Changing a minibinder against an actinomycete DUF3263 protein

The surface covered by this 70-residue minibinder had two parts: a tryptophan-bearing helix with its adjoining loop, and a helical stretch rich in arginine and lysine. Both belonged to the target, a DUF3263 domain-containing protein from Actinomycetes.

Target sequence: MTASPADSSGRPVAPSTGALGERGTHLLDFERAWWKYAGSKDEGIREQFGMSTTRYYQALNALLDDPAAMAYDALLVKRLRRERDRRQRERSARRLQGR

Starting binder: SAAERRERALDQKIDQARGVLESLRAGDADSPEDRAALESLLAQIIDFIMTRGTPRAKRRLIRKLAEVLQ

Predicted starting complex, target first:
């Protein structure tokens, strides 16, 4: 009886590596559905991910530029990119108006 | 404050609803769940406007909702 060197931990080794992964899909699934059941987004982020909102948005923004996210759910990613861009434009306009 | 937190939550939900409405208008697949969620959100916004928000919060949410529904 021989132990497999690649799975001595008792699990298959071929993990999802560069594409989206479990965390990436979880982030996108949360973005798709949170507004239907959560009282607030910040509470949902804490409950689902255990992250600060700052870390959450850093991870999400990086994910939105990842081609794997577009392959997973193109319509969602396009919506989220539009909202990110809209938010950036609003921030820029406020800065210009504020002198 | 509790009112400011609720206003922010509704504001974020309106942002999400804008994307869902854009998909519905484009003829993309929708679901009864999405439609029900949009109706529930509208009721929550109306309730906030009628019962809780400061005049400034009410104006902001009304303006944002009007923009989304255009």
């Amino acid at each position: 009886m021989t132990a497999s060197p690649a799975d001595s931990s008792g699990r298959p080794v071929a993990p999802s590596t560069g594409a989206l992964g479990e965390r990436g899909t979880h982030l996108l699934d949360f973005e798709r559905a949170w507004w239907k059941y959560a009282g607030s987004k910040d509470e949902g982020i804490r409950e689902q991910f255990g992250m600060s909102t700052t870390r959450y948005y850093q991870a999400l923004n990086a994910l939105l530029d990842d081609p794997a996210a577009m392959a997973y759910d193109a319509l969602l990613v396009k919506r989220l990119r539009r909202e990110r861009d809209r938010r950036q434009r609003e921030r820029s306009a406020r800065r210009l108006q504020g002198r | 404050s509790a009112a400011e937190r609720r206003e922010r939550a509704l504001d974020q939900k309106i942002d999400q609803a804008r994307g869902v409405l854009e998909s519905l208008r484009a003829g993309d697949a929708d679901s009864p769940e999405d439609r029900a969620a949009l109706e529930s959100l509208l009721a929550q916004i109306i309730d906030f406007i009628m019962t809780r928000g400061t005049p400034r919060a009410k104006r902001r949410l009304i303006r944002k909702l009007a923009e989304v529904l255009q």

All structures and outcomes here were predicted by a model, not measured, and real binding may differ. Each round was made on, and compared with, the current lead, meaning the best design up to that point. Target residues are labelled as such, and all others are the binder's.

1. A43S left the modelled interaction about the same. Neither alanine nor serine at this second-helix position kept a contact with the target. Elsewhere K13 gained a hydrogen bond to the backbone of target G39, without evident benefit, and the starting design remained the current lead.

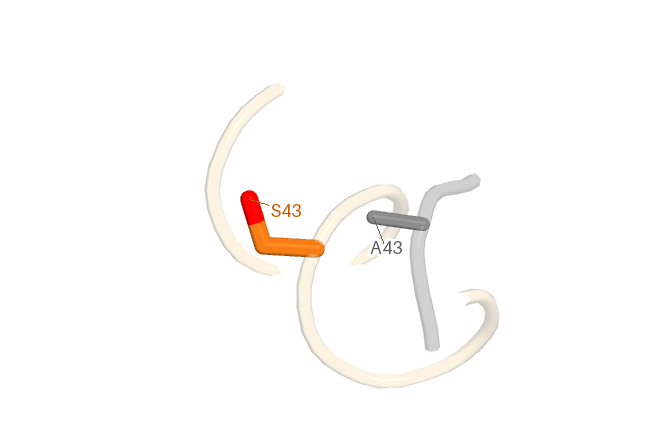
A43S, with the old side chain gray and the new one orange; target residues, blue in close-ups, are too distant to appear here. In every panel, a dashed line is a polar contact in that particular model; the discussion ignores those that don't recur across predictions.

2. D28A was computed to be roughly neutral and was not kept. The loop aspartate had rested against target L75, which alanine only grazed. A carboxylate is a poor partner for leucine, so that contact was probably worth little.

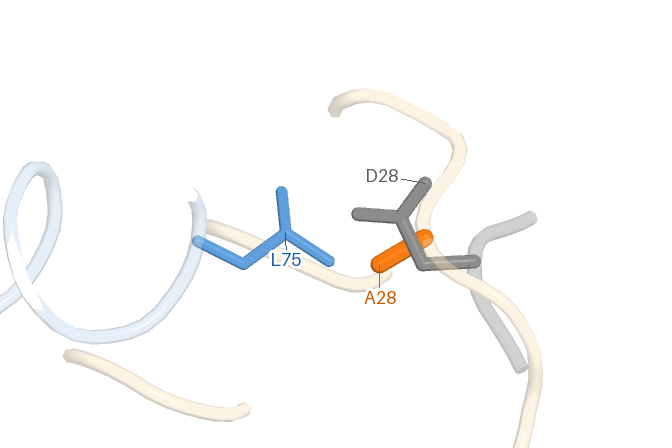
D28A beside target L75.

3. R18F+D28E had a large positive predicted effect and became the current lead. In the first helix, R18 had sat near the like-charged target R86, whereas phenylalanine made no lasting contact. In the loop, glutamate, one methylene longer than aspartate, traded target L75 for packing against target K78 and a salt bridge with target R82. Other contacts shifted too, including a new hydrogen bond from the G19 backbone to target R82. Better charge matching was a plausible explanation, though neither change was tested alone.

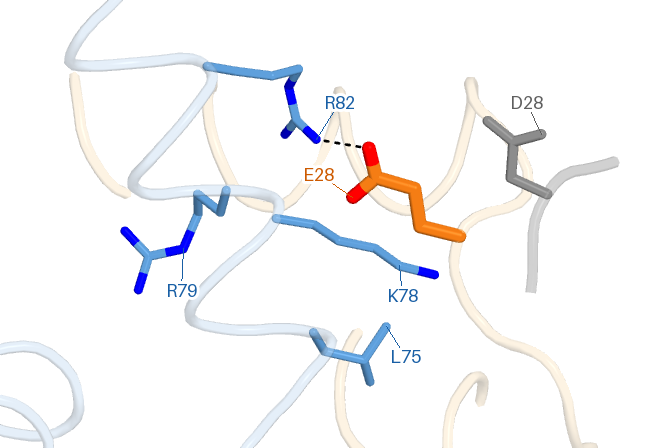
D28E with target L75, K78, R79 and R82, the old binder laid onto the new pose.

4. K13R+S23A was expected to hurt and was dropped. In the first helix, arginine reproduced the packing of K13 against target W34 and W35 and its hydrogen bonds to the target backbone. Alanine, further along that helix, lacked the hydroxyl through which S23 had bonded to target R82, and G19 and E22 lost their links to that arginine too. This pointed toward S23A without clearing K13R.

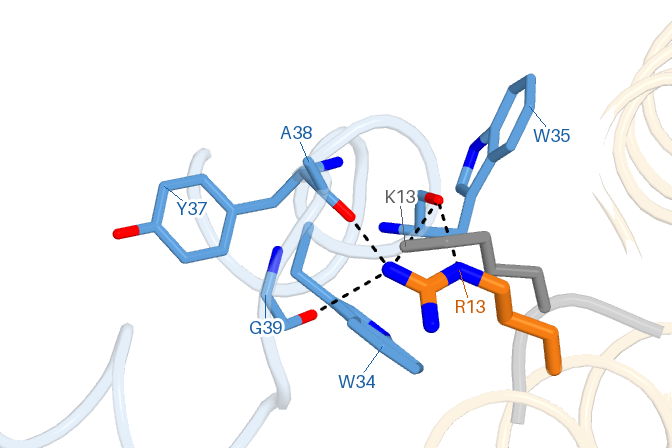
K13R among target W34, W35, Y37, A38 and G39.

5. With K13L+L38F, the modelled interaction got much weaker, and the current lead stood. Leucine could not make the hydrogen bonds that K13 had donated to the backbone of target W35, Y37 and G39, while phenylalanine added bulk where L38, in the second helix, had met target L75. The binder could not be placed reliably, so its new contacts were unknown and either explanation was conjecture.

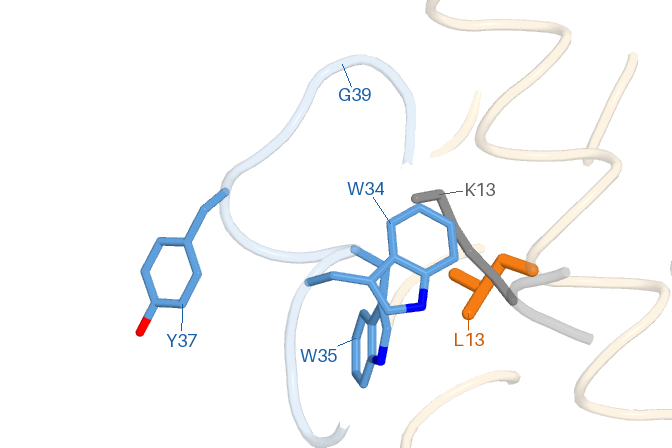
K13L with target W34, W35, Y37 and G39.

6. F48R was computed to be favorable and joined R18F+D28E in the current lead. The second-helix phenylalanine had leaned on target W35. Arginine preserved that contact and added a hydrogen bond to the backbone of target K36. It probably suited the site because its long chain and flat guanidinium can lie against an indole ring while donating to a nearby carbonyl.

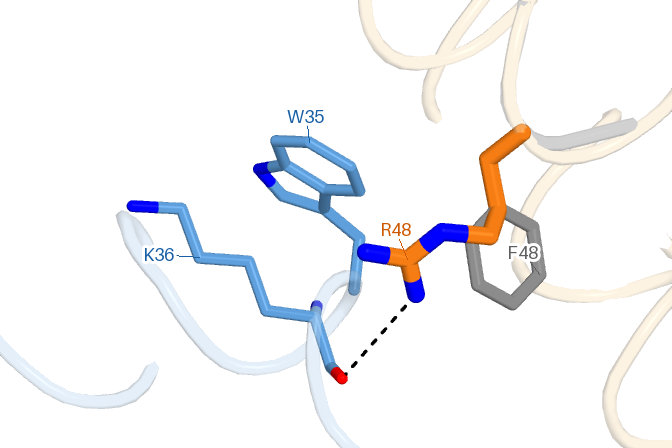
F48R next to target W35 and K36.

7. The predicted effect of S23Q was negative, so serine stayed. Glutamine gave up the hydrogen bond to target R82, instead bonding to target R79, against which it also lay, and to the backbone of target L75. The backbones of G19 and E28 lost their bonds to target R82 and K78, respectively. The short serine apparently fitted the surrounding network better.

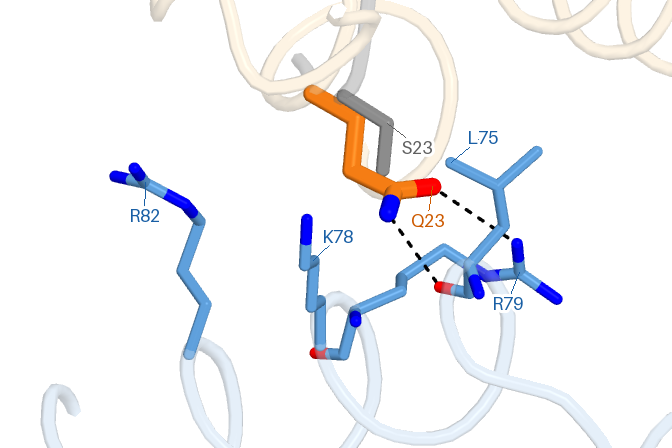
S23Q with target L75, K78, R79 and R82.

8. R5E+Q12N weakened the modelled interaction and was set aside. Near the start of the first helix, R5 had formed a salt bridge with target E43; glutamate put a like charge there, although it hydrogen-bonded to target S40. The shorter N12 still touched target W34 and bonded to the backbone of target K41, but no longer packed against that lysine. Repulsion, reduced reach or both could have been responsible.

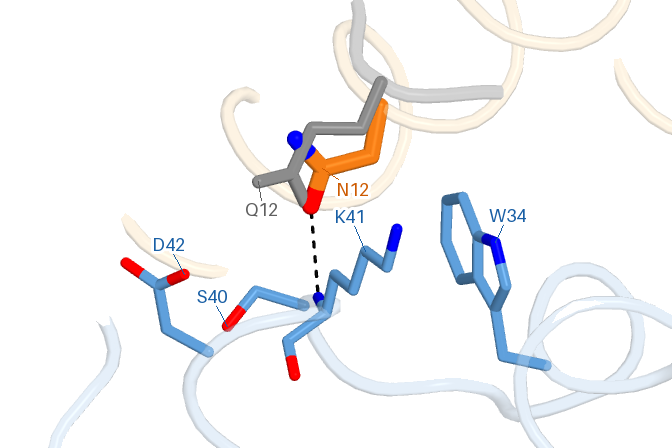
Q12N near target W34, S40, K41 and D42.

9. V20Q+D34Y was computed to be strongly unfavorable and was discarded. In the first helix, Q20 kept valine's contact with target R79 and added a hydrogen bond to target E83. In the second, Y34 spread beyond aspartate's contact with target L75 onto target K78 and R79. Meanwhile Q12 lost its packing against target K41, Q16 its packing against target W35, and G19 its bond to target R82. The larger side chains may have made their local gains by unseating the first helix.

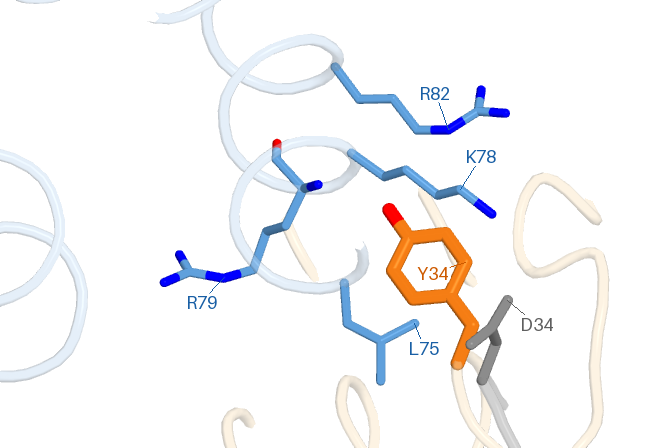
D34Y with target L75, K78, R79 and R82, the old binder superposed on the new pose.

10. V20E+S23Y was expected to hurt badly, leaving the current lead in place. Glutamate added a salt bridge to valine's old partner, target R79, but also approached the acidic target E83. Tyrosine hydrogen-bonded to target R82, as serine had, and lay against it. The same Q12, Q16 and G19 contacts disappeared as in round 9, suggesting a shifted pose that new salt bridges from D30 and D34 to target R82 could not offset.

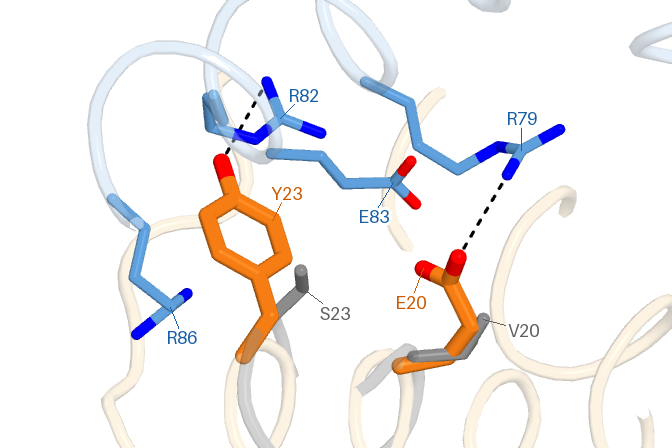
V20E+S23Y with target R79, R82, E83 and R86, the old binder laid onto the new pose.

11. For D34M the predicted effect was negative, and aspartate was retained. Methionine kept the contact with target L75 and reached target K78, which looked like a reasonable hydrophobic match. However, Q16 lost a hydrogen bond to target W34, V20 left target R79 and G19 released target R82, while S23 and E28 picked up target R86. This rearrangement seemed to cost more than the added packing returned.

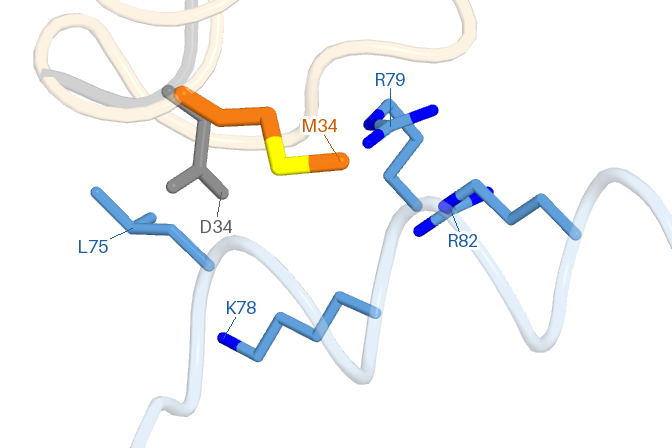
D34M with target L75, K78, R79 and R82, the old binder overlaid on the new pose.

12. K13Q+E28A made the modelled interaction far weaker and was not adopted. Glutamine still lay against target W34 and W35 but lacked lysine's hydrogen bonds to the backbone of target W35 and Y37. Alanine touched target R82 without glutamate's salt bridge or its hold on target K78, and E22 also lost its bridge to target R82. Both parts of the surface thus lost polar partners, and the cost could not be assigned to one change.

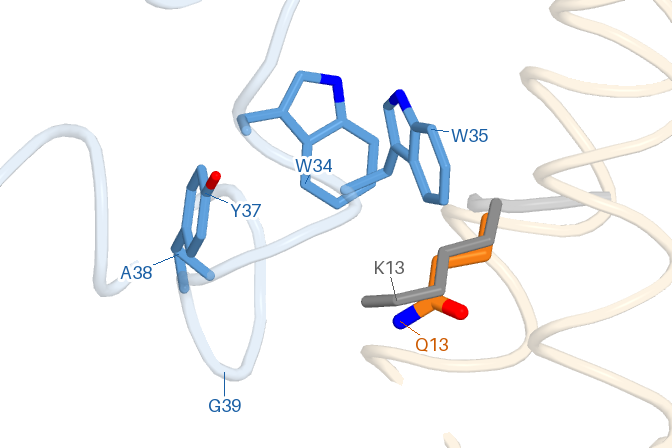
K13Q among target W34, W35, Y37, A38 and G39.

13. E28Q+D34S had a large negative predicted effect, so neither change was kept. Serine maintained aspartate's contact with target L75. Glutamine, similar to glutamate in size but uncharged, lost the salt bridge to target R82 and merely brushed that helix. This suggested that charge mattered at position 28, although D34S also removed an acid near this basic surface.

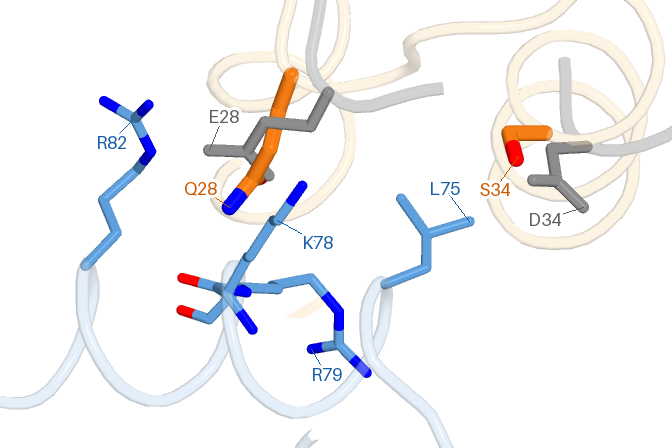
E28Q+D34S facing target L75, K78, R79 and R82.

14. L38W was computed to be unfavorable, and leucine stayed. Leucine had touched target L75, and tryptophan extended that contact to target K78 and R79. At the same time, target R82 lost its hydrogen bond from G19 and its salt bridge with E22. The bulky ring probably disturbed the fit around that arginine.

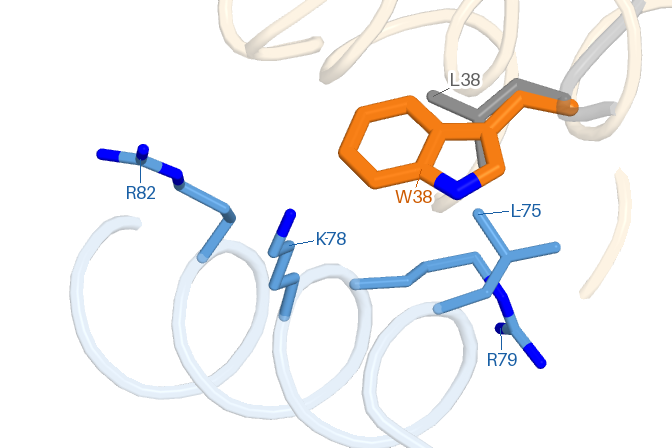
L38W with target L75, K78, R79 and R82, the old binder superposed on the new pose.

15. Q16Y+F18R was expected to help and became the current lead. Q16 had contacted target W34 and W35, hydrogen-bonding to the former. Tyrosine kept the packing, extended it to target R32 and R79, and hydrogen-bonded to target R79 and the backbone of target R32. F18R restored the starting arginine near the like-charged target R86, and elsewhere R5 lost its bridge to target E43. A ring and hydroxyl spanning both parts of the surface seemed the likelier source of the gain, but Q16Y was never tried alone.

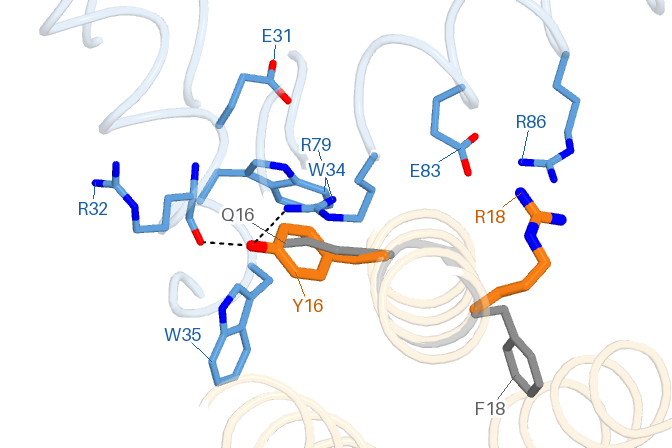
Q16Y+F18R with target E31, R32, W34, W35, R79, E83 and R86.

16. G19Y made no appreciable predicted difference and was not carried forward. Glycine's backbone bond to target R82 gave way to tyrosine packing against target E83 and R86 and bonding to the backbone of target E83. Contacts of Q12, K13 and Y16 shifted as well, and gains and losses apparently balanced.

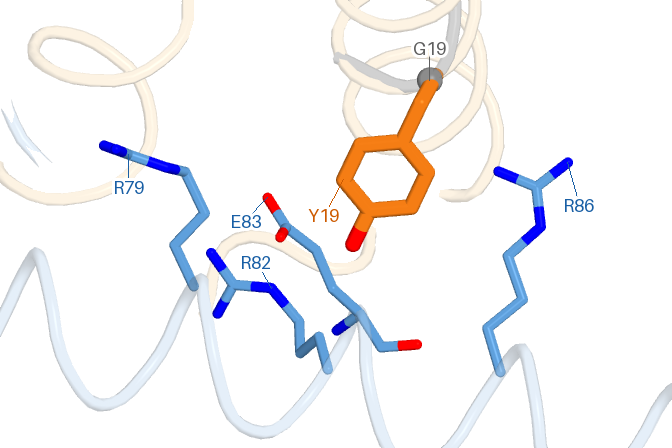
G19Y with target R79, R82, E83 and R86, the old binder laid onto the new pose.

17. With Q44E the modelled interaction got weaker, so glutamine remained. Q44, in the second helix, had rested against target W35, whereas glutamate hardly reached it. A carboxylate is harder to desolvate than an amide and may have been a poorer neighbor for the ring. K13 also slipped off target W35, and E22 lost its bridge to target R82.

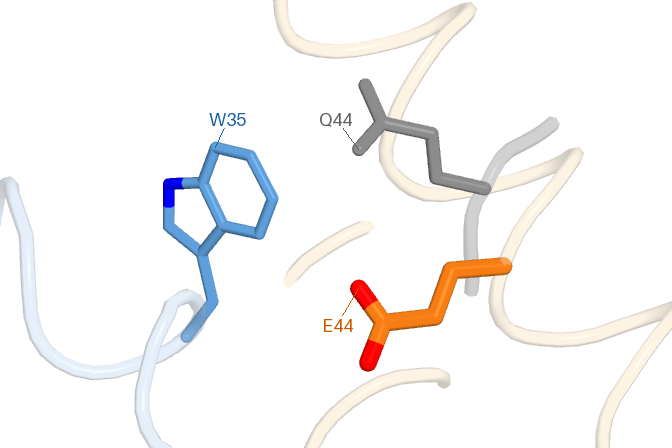
Q44E beside target W35, the old binder overlaid on the new pose.

The best design overall came from round 15 and differed from the start by Q16Y+D28E+F48R, position 18 having returned to arginine. Its modelled interaction was much stronger than the starting binder's, and its interface was predicted with confidence.

Final binder: SAAERRERALDQKIDYARGVLESLRAGEADSPEDRAALESLLAQIIDRIMTRGTPRAKRRLIRKLAEVLQ

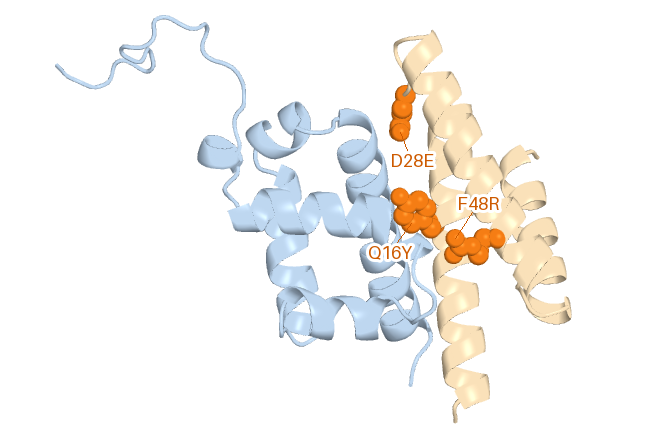
The whole final complex, with the target pale blue, the binder pale orange and the side chains that differ from the start as orange spheres.

Around target W34 and W35, the predictions favored side chains that could both pack and hydrogen-bond to the target backbone: glutamine at binder position 12, lysine at 13, arginine at 48 and tyrosine at 16, which also reached target R79. L41, I45 and a neutral Q44 completed the packing around target W35, while R8 paired with target D42.

Along the target's basic helix, they favored glutamates at binder positions 22 and 28 and a small hydroxyl at 23, all engaging target R82, with the modestly sized D34 and L38 against target L75. Loss of the G19 backbone bond to target R82 accompanied many unfavorable rounds, although G19Y gave it up at no net predicted cost.

The things to avoid, by these predictions, were extra bulk at binder positions 23, 34 and 38 and an acid at 44. Paired changes also argued, less directly, against replacing K13 or V20, neutralizing E28, shortening Q12 or reversing the charge of R5. Overall, the predictions favored a binder seated on both parts of the surface at once, and added local contacts often failed to make up for disturbing that fit.